# Substitutions in a nanobody against a RelE/StbE family toxin

The target is an addiction module toxin of the RelE/StbE family, or possibly one domain of it: MKYKVIIRQKAEKQLNKLDDSMKLKIMRYIKQNLNNTDNPKKFGKALRYNLKGFWRYRVENYRIIAKIEKDKLVILIVQIDKRDKIYI

The starting binder is a nanobody of 118 residues: EVQLVESGGGLVQPGGSLRLSCAASGFTISSSWMSWVRQAPGKGLEWIGRILSDGSIKYNPSLKSLVTISRDNSKNTLYLQMNSLRAEDTATYYCARLDIRSIDGFYWGQGTTVTVSS

Structure prediction before any mutation:
Amino acid sequence: MKYKVIIRQKAEKQLNKLDDSMKLKIMRYIKQNLNNTDNPKKFGKALRYNLKGFWRYRVENYRIIAKIEKDKLVILIVQIDKRDKIYI
Amino acid sequence: EVQLVESGGGLVQPGGSLRLSCAASGFTISSSWMSWVRQAPGKGLEWIGRILSDGSIKYNPSLKSLVTISRDNSKNTLYLQMNSLRAEDTATYYCARLDIRSIDGFYWGQGTTVTVSS
């Protein structure tokens, strides 16, 4: 069973603000490692506390925050930002 | 089906020139954001430059004097002209279509390998 990535509006806006080099690196990471994966947790870390239920992936000094919706086979990308700026 | 096929790579001597091609099918390159990127062996991706649908081009500042991006809309083909090649330019070169609104709209090809060596 393969998961499909959906990029939410907040994360889309964050991607639009990145320089072309970083935007490409993050998009390639998502395409290669998350979209159509059968194991969405493989490269991620489950988050705790106020982000419980979310997963975090790393691309250089940026973090991708996602919700894995197993029943819909969806990885919902909700936030993309530098590691010290993540908030929901 | 969207496809991007890079070609024109090969062995070239230092100081030489090479033109790479990226043939696109399944979409129109003149209505897309297109990029060139490269990856040297054992290294990460390095962005070379991009061309927008309106024809505006932006380059990586460190490569700007060495490369030229162009396209031929009648052939649906993107080009990368490289001059004064050096050993450090040895890499696999990819073209990419970028659509940040849909990960399914982001594609890159299999790449074409350029080796700069005596």

The site is mostly helical, running from target Glu12 to Lys31, with a neighbouring strand and loop. The binder's third complementarity-determining region (CDR3) lies across it, while framework residues Val37, Leu45, Trp47 and Trp108 meet the target around Asp20, Leu24 and Arg28. Numbering is sequential along each chain and follows no antibody scheme. Every structure and binding outcome here is computed rather than measured.

## Design 1: W33Y

Assuming the binder acquires W33Y, the complex is predicted to be more stable. In CDR1, Trp33 only grazes target Lys23, whereas Tyr33 forms a hydrogen bond to target Asp20. A hydroxyl is a good partner for a carboxylate, which probably explains the gain. This design becomes the running best.

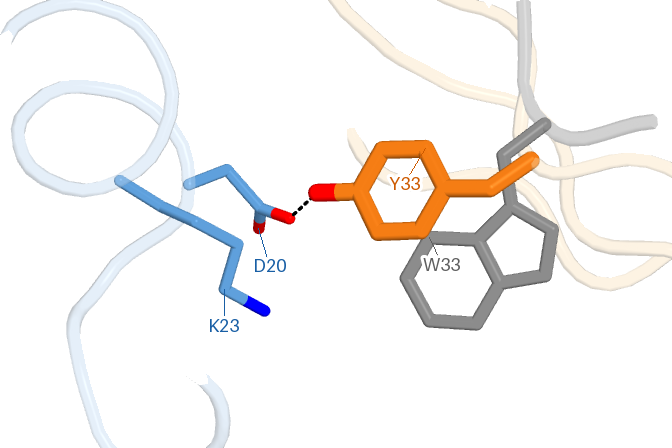
W33Y beside target Asp20 and Lys23, with the old side chain gray, the new one orange and target residues blue. In every panel, a dashed line is a polar contact in that particular model; the text counts only contacts that most of the models share.

## Design 2: I100Y

All told, the I100Y variant is predicted to bind far more weakly. In CDR3, Ile100 rests against target Glu12, Asn16 and Lys23. Tyrosine loses Glu12, and binder Leu98 trades target Lys23 and Met27 for Leu24. The large ring may disturb the loop's fit, and Ile100 stays.

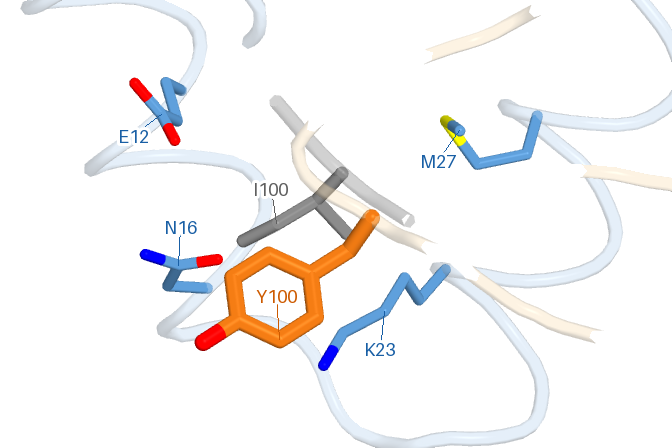
I100Y with target Glu12, Asn16, Lys23 and Met27.

## Design 3: I103V

Once I103V is in the sequence, predicted affinity is about unchanged. This CDR3 position lies among target Val5, Met27, Ile30, Lys31 and Asn35. Valine gains target Ile7 but gives up Met27 and a backbone hydrogen bond to Lys31. These changes may cancel, and the running best keeps isoleucine.

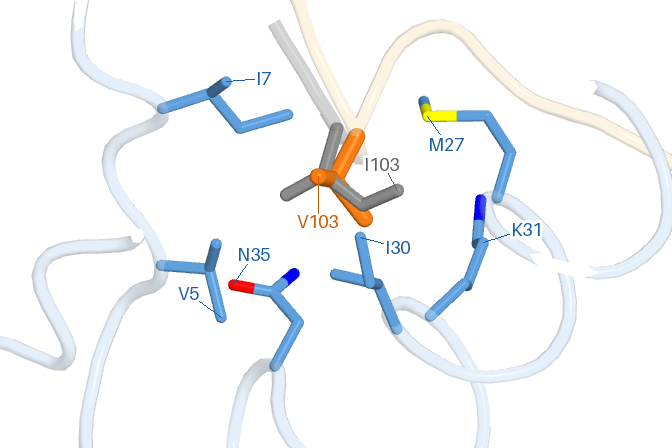
I103V among target Val5, Ile7, Met27, Ile30, Lys31 and Asn35.

## Design 4: R50T

Here R50T sharply lowers predicted binding. Arg50, in CDR2, forms a salt bridge with target Asp20, which the short, neutral threonine replaces with a hydrogen bond. Binder Tyr33 also loses its bond to Asp20, and Leu98 leaves target Lys23 and Met27. The charge pair seems to steady the surrounding contacts, and Arg50 is retained.

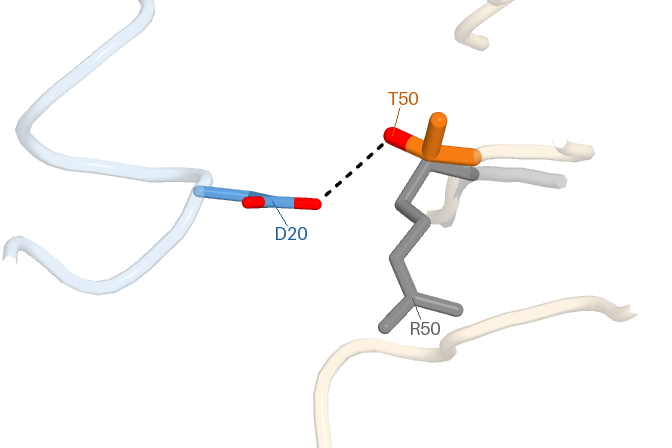
R50T beside target Asp20.

## Design 5: F106N

Assuming the binder acquires F106N, the modelled complex is more stable. In CDR3, Phe106 touches target Leu24, Met27, Arg28 and Lys31. Asparagine keeps only the Met27 contact and a backbone hydrogen bond to Lys31.

Elsewhere, binder Leu45 gains a backbone hydrogen bond to target Lys25, and Ile103 reaches target Ile7 while losing its own bond to Lys31. The smaller side chain may let the binder settle differently, although the local contacts alone do not explain the gain. F106N joins W33Y in the running best.

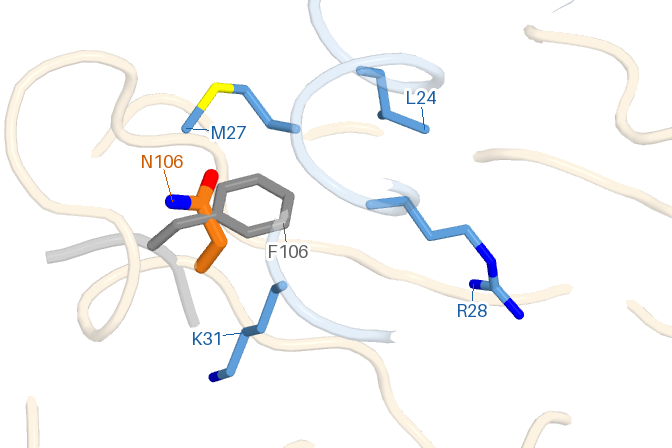
F106N with target Leu24, Met27, Arg28 and Lys31.

## Design 6: R50Y

All told, the R50Y variant is expected to bind much more weakly. Arg50 both lies against target Asp20 and pairs with its charge. With tyrosine, the binder cannot be placed reliably, so its new contacts are unknown. Loss of the positive charge would account for both this result and that of threonine. Arg50 stays.

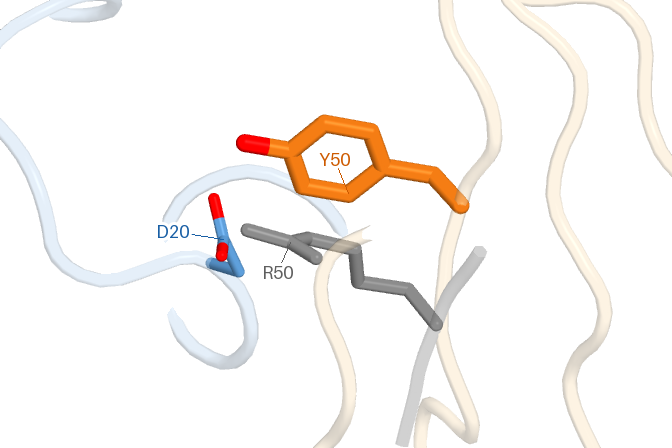
R50Y beside target Asp20.

## Design 7: A96K

Once A96K is in the sequence, computed affinity is far lower. Ala96, at the base of CDR3, makes only slight contact with target Leu24, and the variant has no dependable binding geometry. A long, charged side chain is probably hard to accommodate beside that hydrophobic residue. Alanine is kept.

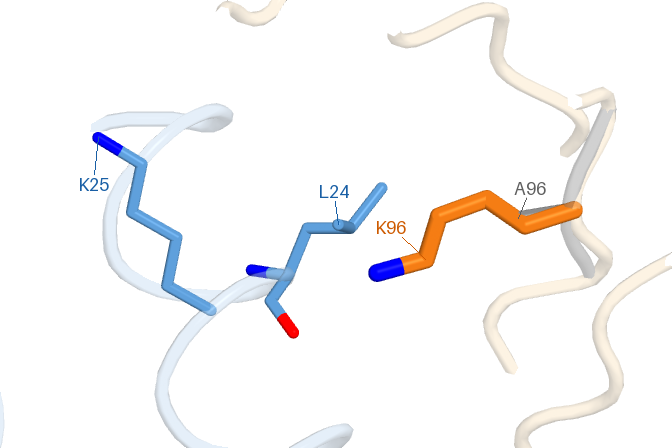
A96K laid onto the earlier design's pose, with target Leu24 and Lys25.

## Design 8: I103V

Here I103V, now made alongside Asn106, raises predicted binding. Both side chains contact target Val5, Ile7, Ile30, Lys31 and Asn35, and binder Leu45 loses its backbone bond to target Lys25, so the contacts offer no clear cause.

One difference from Design 3 may matter: isoleucine no longer has a Met27 contact or a Lys31 hydrogen bond to forfeit. The effect of a substitution can thus depend on its background. The running best now carries W33Y, I103V and F106N.

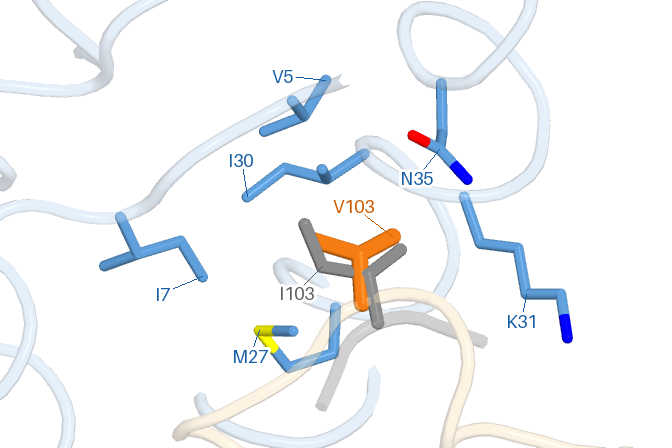
I103V with target Val5, Ile7, Met27, Ile30, Lys31 and Asn35.

## Design 9: N106D

Assuming the binder acquires N106D, the complex is predicted to be far less stable. Asn106 touches target Met27 and makes a backbone hydrogen bond to Lys31, but aspartate yields no trustworthy arrangement. Although target Arg28 and Lys31 might seem to invite an acid, the cost of burying a charge near Met27 may outweigh the attraction. Asn106 remains.

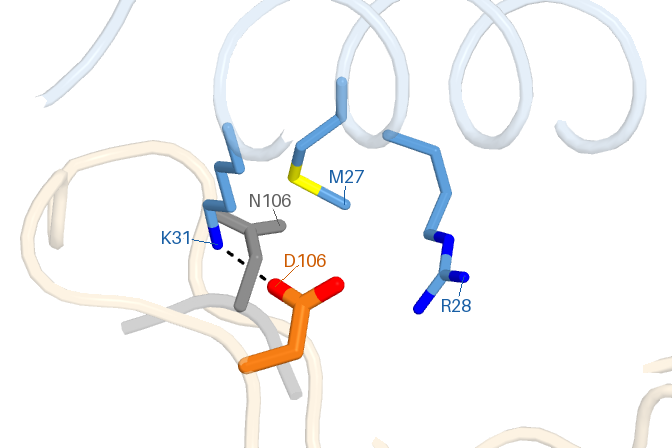
N106D with target Met27, Arg28 and Lys31.

## Design 10: R101I

All told, the R101I variant binds far more weakly in the prediction. Arg101, in CDR3, lies against target Glu12, which isoleucine scarcely reaches. Binder Asp104 and Trp108 gain contacts with target Lys31, but Ile100 loses target Leu15 and Trp108 loses target Leu24. Arginine's length and charge probably suit the glutamate, even though the running best shows no salt bridge there. Arg101 stays.

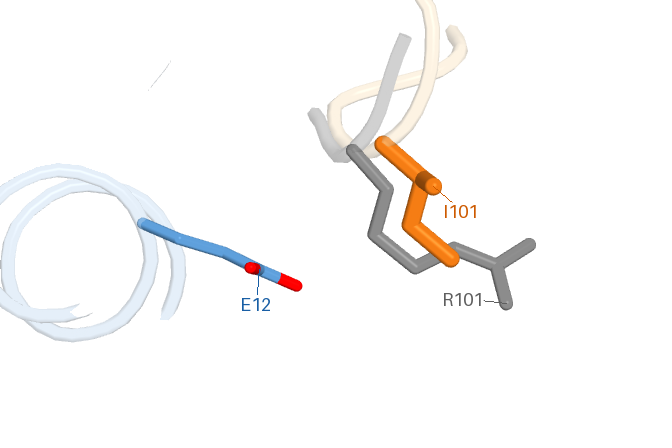
R101I beside target Glu12.

## Design 11: Y33A

Once Y33A is in the sequence, expected affinity is lower. Alanine loses the hydrogen bond to target Asp20 and makes no lasting contact of its own. Binder Ile100 gains target Lys23, but Arg101 and Asn106 lose their packing against target Glu12 and Met27, respectively. This supports a role for the tyrosine's hydrogen bond, and Tyr33 is kept.

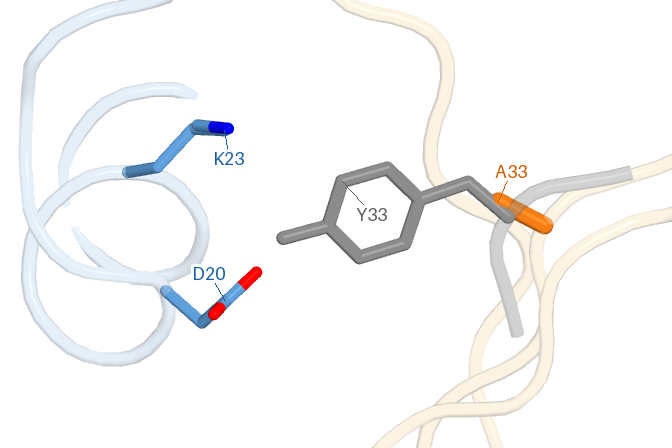
Y33A with target Asp20 and Lys23.

## Design 12: Y107R

Here Y107R greatly lowers modelled binding. Tyr107, in CDR3, only brushes target Lys31, and arginine brings a second positive charge close to that lysine. Repulsion is the likely cause, and a new contact between binder Ile100 and target Lys23 does not compensate. Tyr107 remains.

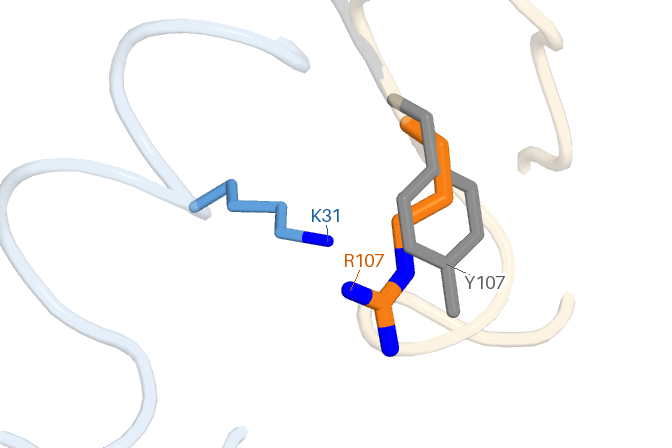
Y107R beside target Lys31.

## Design 13: V103W

Assuming the binder acquires V103W, the computed complex is much less stable. Val103 nestles between target Val5 and Ile7 on the strand and Ile30 and Lys31 on the helix. The tryptophan variant has no convincing placement, plausibly because its double ring is too large for this space. Valine stays.

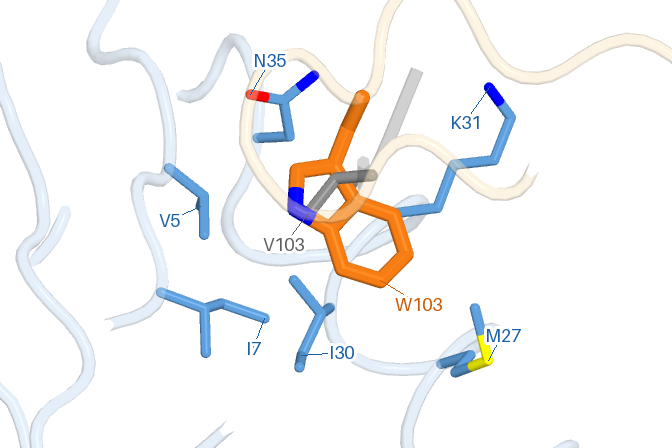
V103W among target Val5, Ile7, Met27, Ile30, Lys31 and Asn35.

## Design 14: N106Y

All told, the N106Y variant is predicted to bind far more weakly. Asparagine meets target Met27 and Lys31, whereas the tyrosine complex is too uncertain to assign contacts. Phenylalanine also fares worse than asparagine, which suggests that aromatic bulk is unhelpful here. Asn106 is retained.

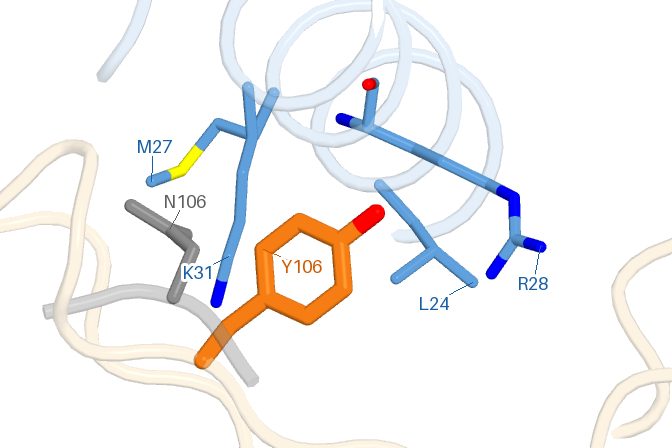
N106Y with target Leu24, Met27, Arg28 and Lys31.

## Design 15: I100L

Once I100L is in the sequence, computed affinity is essentially the same. Leucine preserves the contacts with target Leu15 and Asn16 and adds Lys23 and Met27, while binder Leu98 gains target Leu24. The position appears to accept either aliphatic isomer, and additional contacts need not bring a benefit. The running best keeps Ile100.

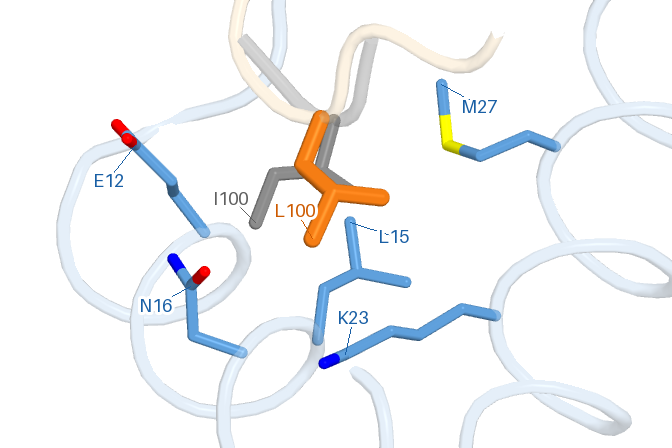
I100L with target Glu12, Leu15, Asn16, Lys23 and Met27.

## Design 16: R101Y

Here R101Y lowers predicted binding by a wide margin. Arg101 contacts target Glu12, but with tyrosine the binder has no well-defined position. Both an aliphatic and an aromatic replacement now fare poorly, consistent with a preference for a flexible, positive side chain. Arginine stays.

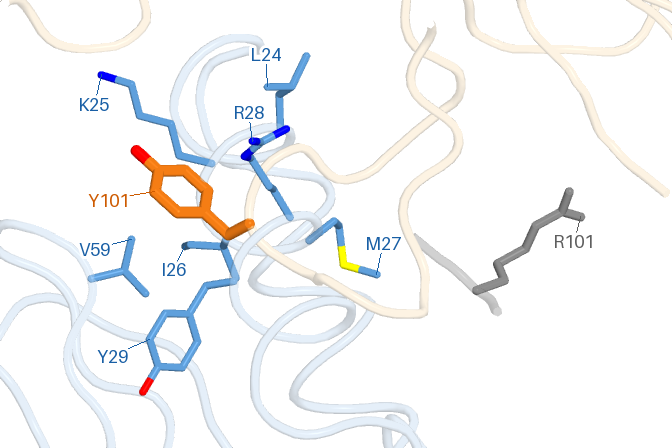
R101Y laid onto the earlier design's pose, with target Leu24 through Tyr29 and Val59.

## Design 17: R50Y

Assuming the binder acquires R50Y, this time with Val103 present, the predicted complex is again far less stable. Arginine's packing and salt bridge with target Asp20 give way to an unreliable model, as in Design 6. The preference holds in both backgrounds, and Arg50 remains.

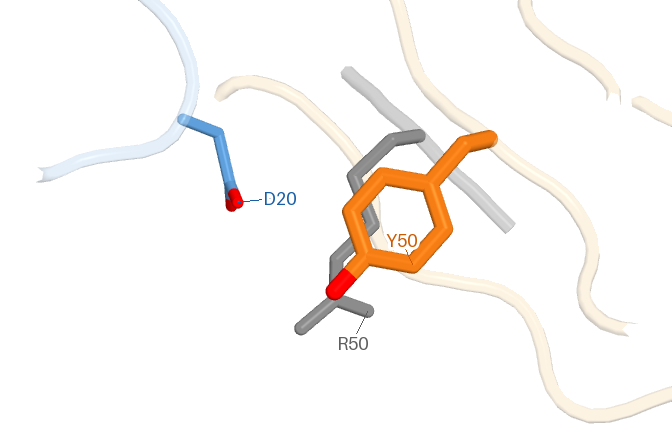
R50Y next to target Asp20.

## Design 18: S35N

All told, the S35N variant is predicted to bind more strongly. Binder Ser35, in CDR1, hardly reaches target Leu24, whereas the longer asparagine rests against it. Binder Leu98 also gains Leu24, and Ile100 gains target Lys23. The modest increase in size may fill a gap without adding charge. S35N enters the running best.

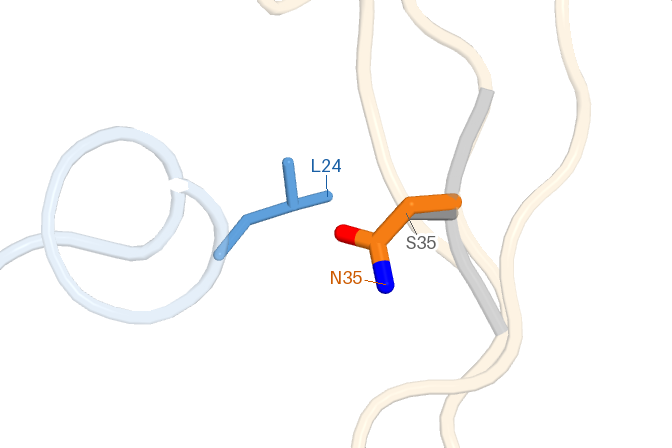
S35N beside target Leu24.

## Design 19: V103Q

Once V103Q is in the sequence, expected affinity is far lower. Valine's partners include the hydrophobic target residues Val5, Ile7 and Ile30, and glutamine gives no credible bound structure. Its longer, polar side chain is probably a poor match for them. Val103 is kept.

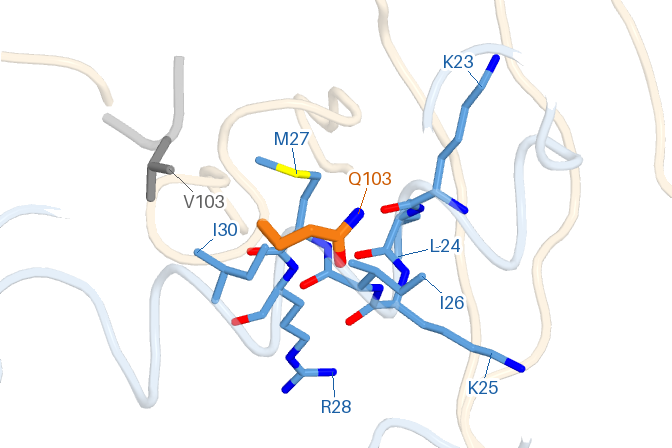
V103Q laid onto the earlier design's pose, with target Lys23 through Arg28 and Ile30.

## What the target wants from a binder

The overall best is Design 18, which combines W33Y, S35N, I103V and F106N. It is predicted to bind far better than the starting nanobody, and its interface is modelled with confidence.

Its sequence is: EVQLVESGGGLVQPGGSLRLSCAASGFTISSSYMNWVRQAPGKGLEWIGRILSDGSIKYNPSLKSLVTISRDNSKNTLYLQMNSLRAEDTATYYCARLDIRSVDGNYWGQGTTVTVSS

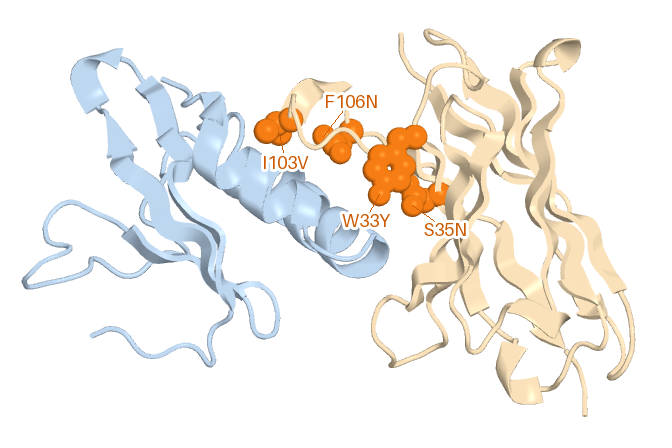
The whole final complex, with the target pale blue, the binder pale orange and side chains that differ from the start as orange spheres.

At the target's acidic residues, the predictions favor positive or hydrogen-bonding partners: binder Arg50 and Tyr33 for Asp20, and Arg101 for Glu12. Binder Asp104 pairs with target Lys4 and bonds to target Asn35, though no substitution tests its importance.

On the hydrophobic surfaces, they favor compact aliphatic side chains: valine at binder position 103 against target Val5, Ile7 and Ile30, and isoleucine or leucine at 100 near target Leu15. Neutral asparagine suits binder positions 35 and 106, beside target Leu24 and Met27. Binder Val37, Leu45, Trp47, Leu98 and Trp108, all left unvaried, complete the packing.

The predictions argue against replacing either arginine, trimming Tyr33 to alanine, or placing aromatic rings at binder positions 100, 103 or 106. They also disfavor glutamine at 103, an acid at 106, and positive charge at 96 or 107.